Variants of a minibinder against RNA polymerase subunit delta

The target is the HTH HARE-type domain of the probable DNA-directed RNA polymerase subunit delta from Limosilactobacillus reuteri subsp. reuteri.

Target sequence: LSMIEVAHAILAHHGKAMAFVDLTNEVQQYLGKSDEEIRERLAQFYTDLNVDGSFISLGDNTWGLRAW

Starting sequence of the 94-residue minibinder: SNGEELKKAFKEAADVYMKALGIIQDNENLTEEQLEEIIELLKELHKKEKKALKKIKEKLGDSEVGRRVTRNLRSFVKDLEKLIEEEKKEVAAQ

In silico complex, binder last:
């Protein structure tokens, strides 16, 4: 599973918006990845969040699903 | 020409943003040297933003997707501008 796929599932389960830091921490925990592995992928993950049509920024780096 | 070139240009901006954000998040109180570093990163971010905006226009034009990605790009650049202004005040108060 990719970080972006896990992030989608996490948001769907929570049912409400999450701060980017909290979302990233939960993605890391689910994937069982080290801090270093996450750090290496953060820019790509953030790019995917911003470019992917399934996510919407609610301000202050807070993220939800467009479908909501 | 394709979505990968756009994502690459966007990622270049995101890389700079994440580096600056990491400095801010890793340090409860920034030194003057660290503040100068994130100010330089903001200048680099503005350059990457211009490059990314050009790619968005080239690949997506005035489409709804283009407007959304533009808004997102400008939003995280504005976020860093705001954070740096806050850090300037905190460093000055030290």
């Amino acid at each position: 599973l990719s970080m972006i796929e896990v992030a989608h599932a996490i948001l769907a389960h929570h049912g409400k918006a999450m701060a980017f830091v909290d979302l990233t921490n939960e993605v890391q925990q689910y994937l069982g990845k080290s801090d270093e592995e996450i750090r290496e992928r953060l820019a790509q993950f953030y790019t995917d969040l911003n470019v992917d049509g399934s996510f919407i920024s609610l301000g202050d780096n807070t993220w939800g699903l467009r479908a909501w | 020409s394709n979505g990968e070139e756009l994502k690459k240009a966007f990622k270049e901006a995101a890389d700079v943003y994440m580096k600056a954000l990491g400095i801010i998040q890793d340090n409860e109180n920034l030194t003057e040297e660290q503040l100068e570093e994130i100010i330089e990163l903001l200048k680099e971010l503005h350059k990457k933003e211009k490059k990314a905006l050009k790619k968005i226009k080239e690949k997506l034009g005035d489409s709804e997707v283009g407007r959304r990605v533009t808004r997102n790009l400008r939003s995280f650049v504005k976020d860093l501008e705001k954070l740096i202004e806050e850090e300037k005040k905190e460093v000055a108060a030290q």

All structures and outcomes described here are computed predictions that have not been verified by measurement.

The first mutant changes binder methionine 18 to tyrosine and asparagine 72 to leucine, and predicted binding falls sharply relative to its parent, the starting design. In the parent, Met18 on helix 1 lies against target Phe20, Leu42 and Tyr46, while Asn72 on helix 3 hydrogen-bonds to the backbone of target Asn50. Tyrosine may bring a hydroxyl into a largely nonpolar patch, and a leucine side chain cannot hydrogen-bond, but the mutant has no reliable modelled placement to confirm either cost.

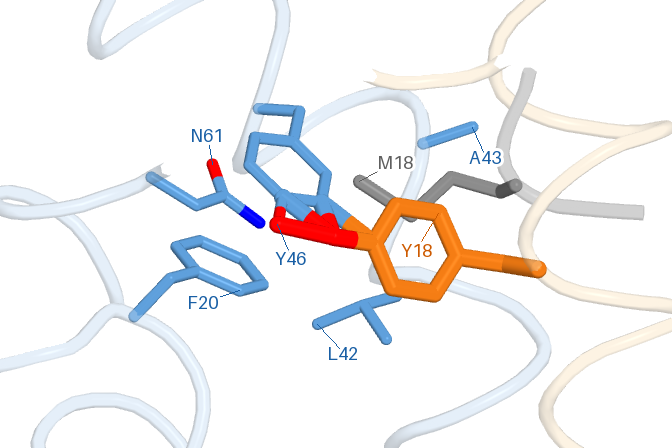
Binder methionine 18 to tyrosine, with the old side chain in gray, the new one in orange and target residues, including Phe20, Leu42 and Tyr46, in blue. The close-ups each come from a single predicted structure, whose polar contacts are dashed; the discussion ignores those that don't recur across predictions.

With arginine 68 changed to asparagine and lysine 89 to valine, both on helix 3, the binder is expected to underperform the parent. Binder Arg68 hydrogen-bonds to the backbone of target Val51 despite the like charge of target Arg66 nearby, whereas binder Lys89 makes no lasting contact. Asparagine may be too short to reach that backbone, although the new contacts are uncertain.

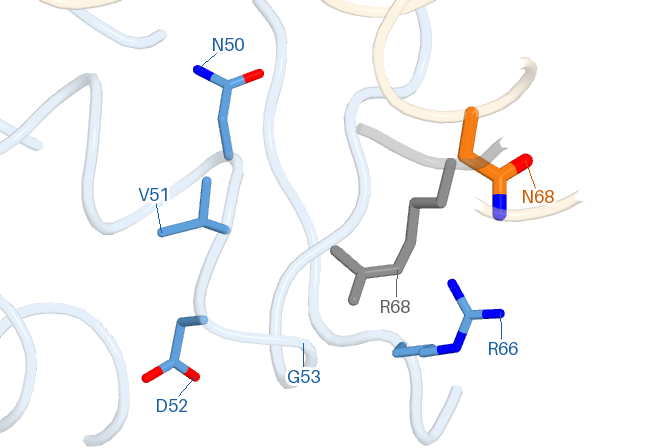
Binder arginine 68 to asparagine, beside target Asn50, Val51 and Arg66.

Changing lysine 7 to threonine and tyrosine 17 to tryptophan brings a predicted loss of target engagement. On helix 1, binder Lys7 forms a salt bridge with target Asp48 and rests on Val51, while binder Tyr17 meets target Tyr46 and hydrogen-bonds to Asn61. Threonine lacks the charge and tryptophan the phenolic hydroxyl. Either could matter, and the mutant complex is too poorly defined to separate them.

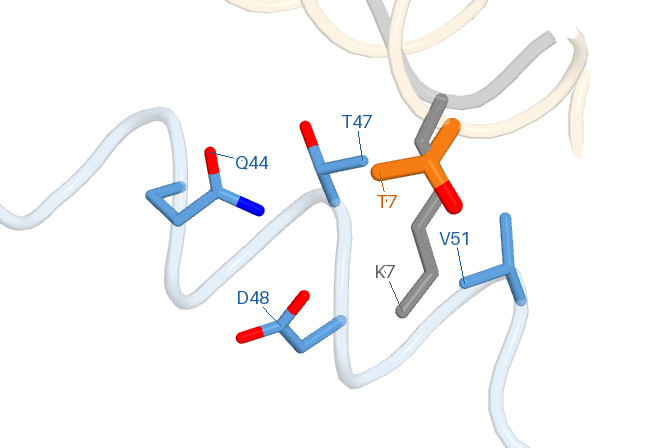
Binder lysine 7 to threonine, near target Thr47, Asp48 and Val51.

The complex bearing the edits arginine 68 to phenylalanine and phenylalanine 76 to tryptophan is predicted to be far looser than that of the parent. A phenyl ring cannot replace the hydrogen bond from binder Arg68 to target Val51, and tryptophan may be too bulky where binder Phe76, on helix 3, meets target Tyr46. Both inferences rest on the parent, since the mutant does not settle into a dependable position.

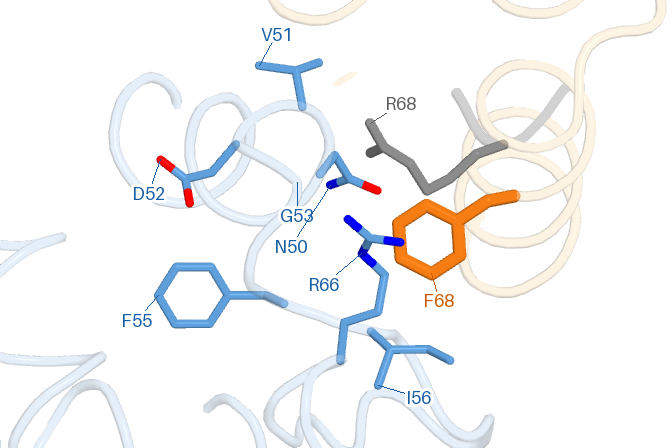
Binder arginine 68 to phenylalanine, with target Val51, Phe55, Ile56 and Arg66.

With lysine 7 changed to asparagine and aspartate 15 to leucine, the modelled binder holds the target less firmly. Position 7 again loses the charge that pairs with target Asp48, and a nonpolar side chain replaces binder Asp15, which sits on helix 1 against target Ala43. The missing salt bridge is a plausible cause, though the new geometry is unresolved.

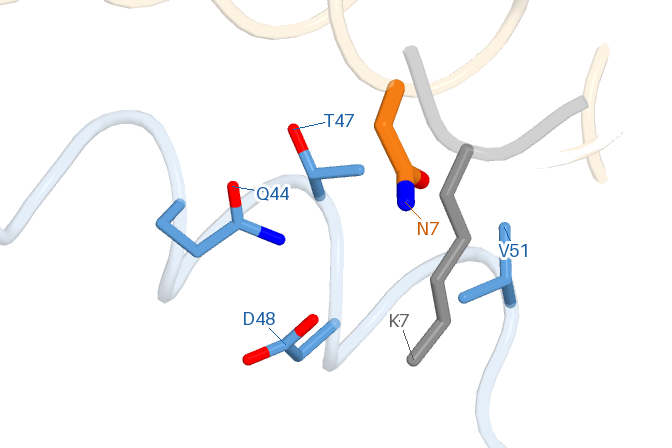
Binder lysine 7 to asparagine, alongside target Thr47, Asp48 and Val51.

Computed binding is greatly reduced after changing alanine 14 to tryptophan and asparagine 72 to glutamate. The methyl group of binder Ala14 on helix 1 fits against target Ala43, where an indole ring probably has little room. Glutamate, unlike binder Asn72, has no side-chain donor for the backbone of target Asn50. No trustworthy arrangement of the mutant is available to test these explanations.

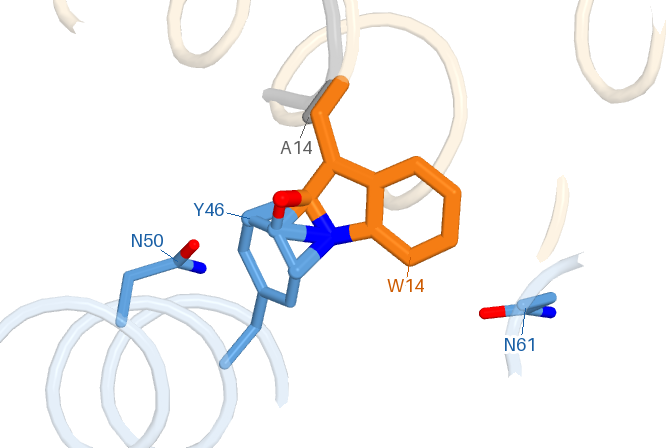
Binder alanine 14 to tryptophan, with the old binder overlaid on the new pose near target Tyr46, Asn50 and Asn61.

As long as it carries lysine 7 to serine and glutamate 64 to serine, the binder is expected to trail the parent. Binder Glu64 on helix 3 only grazes target Arg66, so suspicion falls more on the loss of the bridge from binder Lys7 to target Asp48, although the mutant's contacts cannot be assigned. The starting design remains the parent.

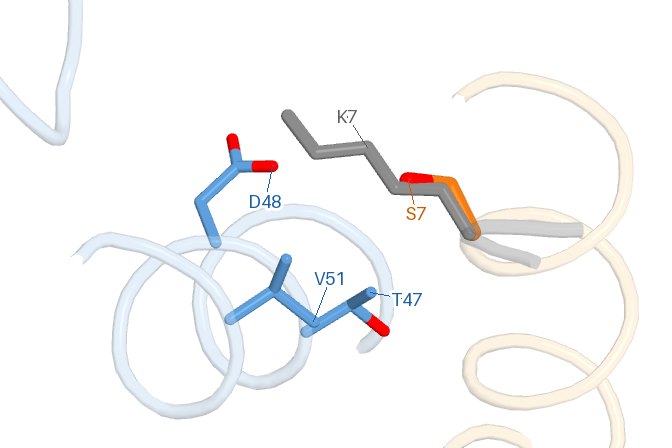
Binder lysine 7 to serine, with target Thr47, Asp48 and Val51.

The predicted outcome of methionine 18 to phenylalanine together with valine 65 to leucine is a large improvement in engagement. Binder Phe18 keeps the contacts with target Phe20, Leu42 and Tyr46 and adds Ala43, suggesting that a rigid nonpolar ring fills this patch well. On helix 3, binder Leu65 brushes target Asn50, where valine had no regular partner.

Elsewhere, binder Asp26 gains a salt bridge with target Arg39, binder Arg68 meets target Ile56, and binder Phe10 trades target Val51 for Tyr46. Binder Tyr17 leaves target Tyr46, and binder Asn72 loses its bond to the target backbone. The gain cannot be assigned to one edit, and both are carried forward in the new parent.

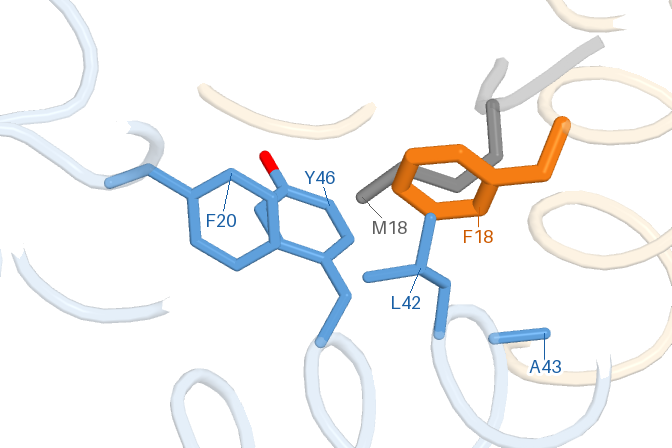
Binder methionine 18 to phenylalanine, among target Phe20, Leu42, Ala43 and Tyr46.

With aspartate 26 changed to glutamine and arginine 68 to leucine, the modelled complex is looser than that of the new parent. Neutral Gln26 on binder helix 1 gives up the salt bridge to target Arg39. Binder Leu68 still lies against target Ile56, as arginine does, but binder Asn72 loses a hydrogen bond to target Asn50. The loss of polar contacts may explain the result.

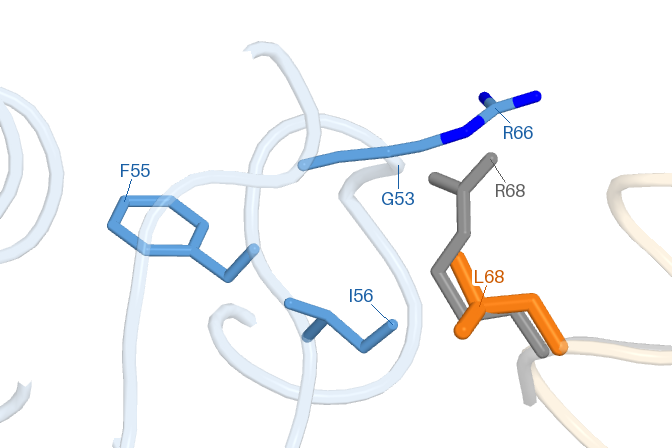
Binder arginine 68 to leucine, with the old binder overlaid on the new pose near target Phe55, Ile56 and Arg66.

With phenylalanine 10 changed to tyrosine and arginine 68 to asparagine, the binder is predicted to grip less firmly. Binder Phe10 on helix 1 covers target Tyr46, Thr47 and Asn50; tyrosine exchanges Tyr46 for Val51 and hydrogen-bonds to Asn50. Binder Asn68 leaves target Ile56 and only skims Arg66, and the bridge to target Arg39 disappears. The added hydrogen bond apparently does not offset these losses.

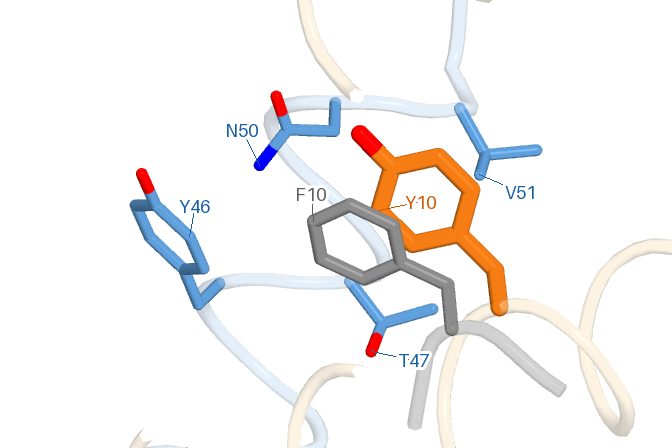
Binder phenylalanine 10 to tyrosine, beside target Tyr46, Thr47, Asn50 and Val51.

Predicted binding drops steeply after changing lysine 7 to serine and lysine 11 to valine. Binder Ser7 loses the salt bridge to target Asp48 and scarcely reaches Thr47 and Val51. One turn along the helix, binder Val11 retains target Ala43 and Gln44 but meets Thr47 through a backbone hydrogen bond in place of packing. The bridge to target Arg39 also goes. Long lysine side chains probably supply nonpolar surface as well as charge.

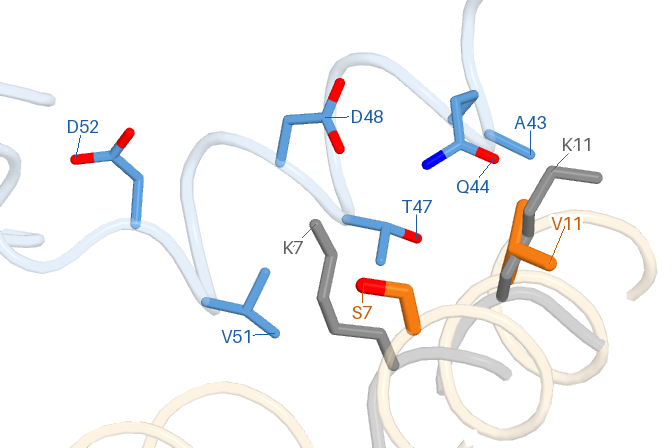
Binder lysine 11 to valine and lysine 7 to serine, facing target Ala43, Gln44, Thr47, Asp48 and Val51.

A mutant combining lysine 59 to glutamine with valine 69 to leucine is expected to outbind the parent by a wide margin. Position 59, on helix 2, has no stable target contact before or after. On helix 3, the longer Leu69 settles against target Asn50, which valine only just reaches. Binder Arg68 leaves target Ile56 and hydrogen-bonds to the target backbone at Asn50, Asp52 and Phe55. These contacts point toward position 69 without isolating it, and both edits pass into the parent.

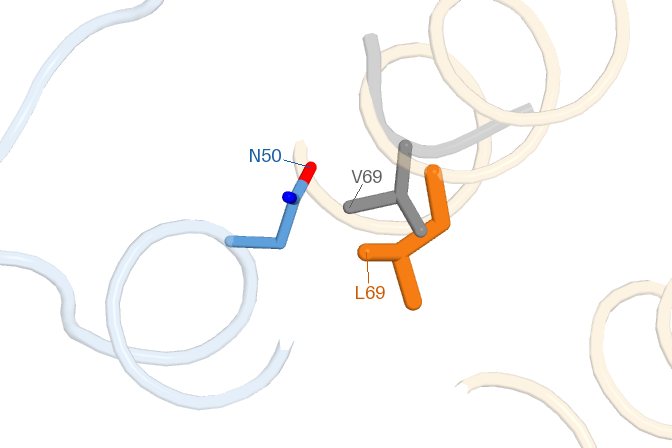
Binder valine 69 to leucine, next to target Asn50.

Changing leucine 6 to tyrosine and phenylalanine 76 to leucine yields a computed improvement in engagement. Binder Tyr6 on helix 1 makes a glancing contact with target Val51, where leucine has no persistent one, and binder Leu76 keeps the contact with target Tyr46. An aromatic ring thus seems unnecessary at position 76, but these small differences do not explain the gain. This mutant becomes the parent.

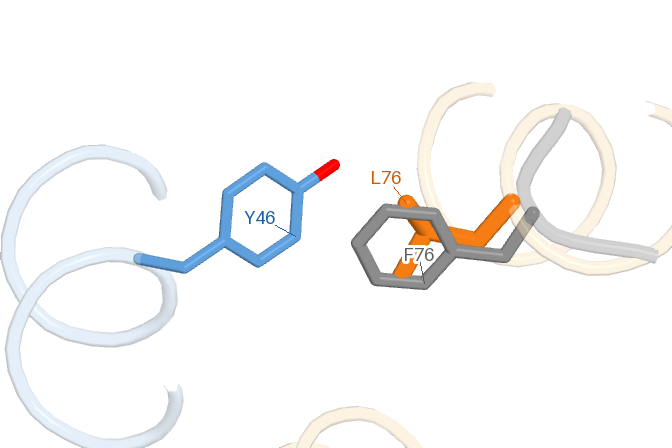
Binder phenylalanine 76 to leucine, next to target Tyr46.

The complex bearing phenylalanine 10 to glutamine and leucine 69 to tyrosine is modelled as much looser than that of the parent. Binder Gln10 makes only faint contact with target Tyr46, Thr47 and Asn50, the surface that the ring covers, and binder Tyr69 lies on target Val51 instead of Asn50. Binder Lys11 and Asp15 both lose target Ala43, suggesting that helix 1 is less well seated.

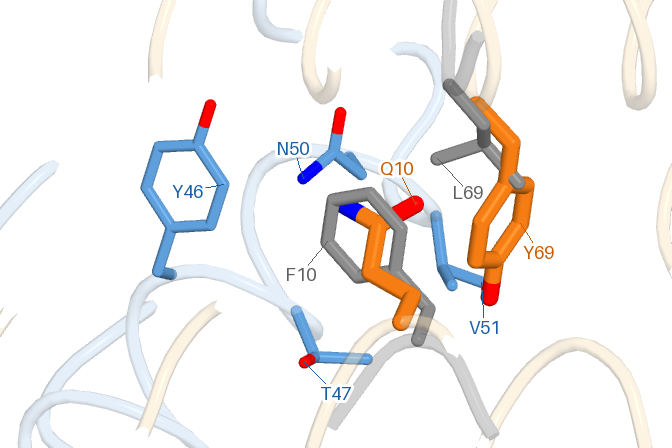
Binder phenylalanine 10 to glutamine and leucine 69 to tyrosine, with target Tyr46, Thr47, Asn50 and Val51.

With phenylalanine 10 changed to asparagine and lysine 11 to serine, the binder's predicted hold is far weaker. Both new residues hydrogen-bond to target Thr47, but the broad packing of the ring is gone, and of the three target residues under lysine, serine packs against only Ala43. Binder Glu64 also loses the parent's salt bridge with target Arg66. Short polar side chains appear to be poor substitutes for buried surface here.

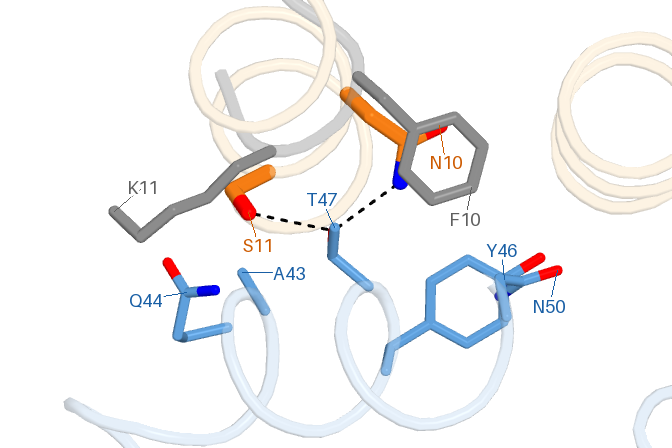
Binder lysine 11 to serine and phenylalanine 10 to asparagine, near target Ala43, Tyr46, Thr47 and Asn50.

Predicted binding is essentially unchanged after changing lysine 11 to tyrosine and aspartate 15 to valine. Binder Tyr11 spans target Ala43, Gln44 and Thr47 as lysine does, binder Val15 keeps target Ala43, and binder Arg68 adds a contact with target Ser57. Coverage may therefore matter more than charge at the two edited positions. The parent is retained.

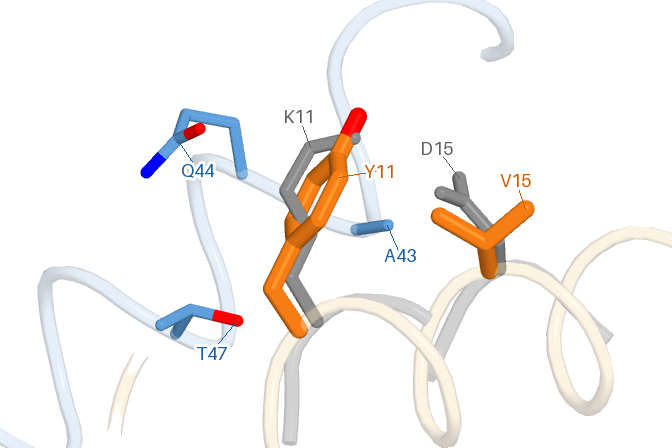
Binder lysine 11 to tyrosine and aspartate 15 to valine, facing target Ala43, Gln44 and Thr47.

The best design overall, predicted to bind far better than the start, carries leucine 6 to tyrosine, methionine 18 to phenylalanine, lysine 59 to glutamine, valine 65 to leucine, valine 69 to leucine and phenylalanine 76 to leucine.

Final sequence: SNGEEYKKAFKEAADVYFKALGIIQDNENLTEEQLEEIIELLKELHKKEKKALKKIKEQLGDSELGRRLTRNLRSLVKDLEKLIEEEKKEVAAQ

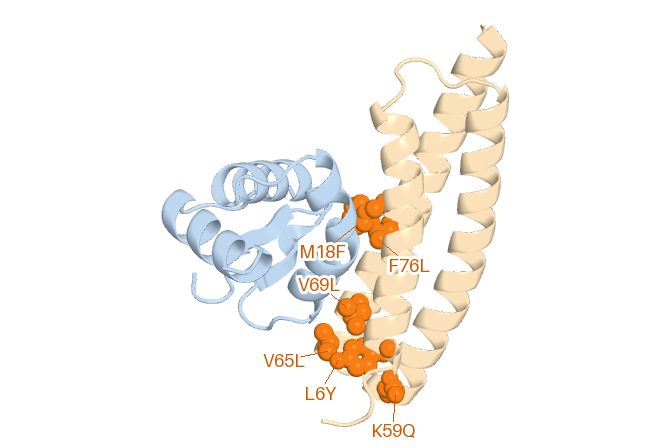
The final complex, with the target in pale blue, the binder in pale orange and the side chains that differ from the start as orange spheres.

Because the edits come in pairs, preferences at single positions remain inferences. The predictions favor a binder whose helices 1 and 3 closely cover the target helix running through Ala43, Tyr46, Thr47, Asn50 and Val51. On helix 1, this means phenylalanine at 10 and 18, a small residue at 14 and a long or large side chain at 11. On helix 3, it means leucines at 65, 69 and 76, against target Val51, Asn50 and Tyr46 respectively.

Around this core, the predictions favor binder Arg68 for hydrogen bonds to the target backbone, binder Asn72 for one to target Asn50, and acidic residues at 26 and 64 opposite target Arg39 and Arg66. Lysine is also favored at 7, where it lies on target Val51, although its bridge to target Asp48 is absent from the final model. The predictions disfavor mutants that shorten the side chains at 7 or 11, add polarity at 10 or 18, replace binder Arg68 or Asn72, or place bulky rings such as tryptophan at 14 or 76 and tyrosine at 69.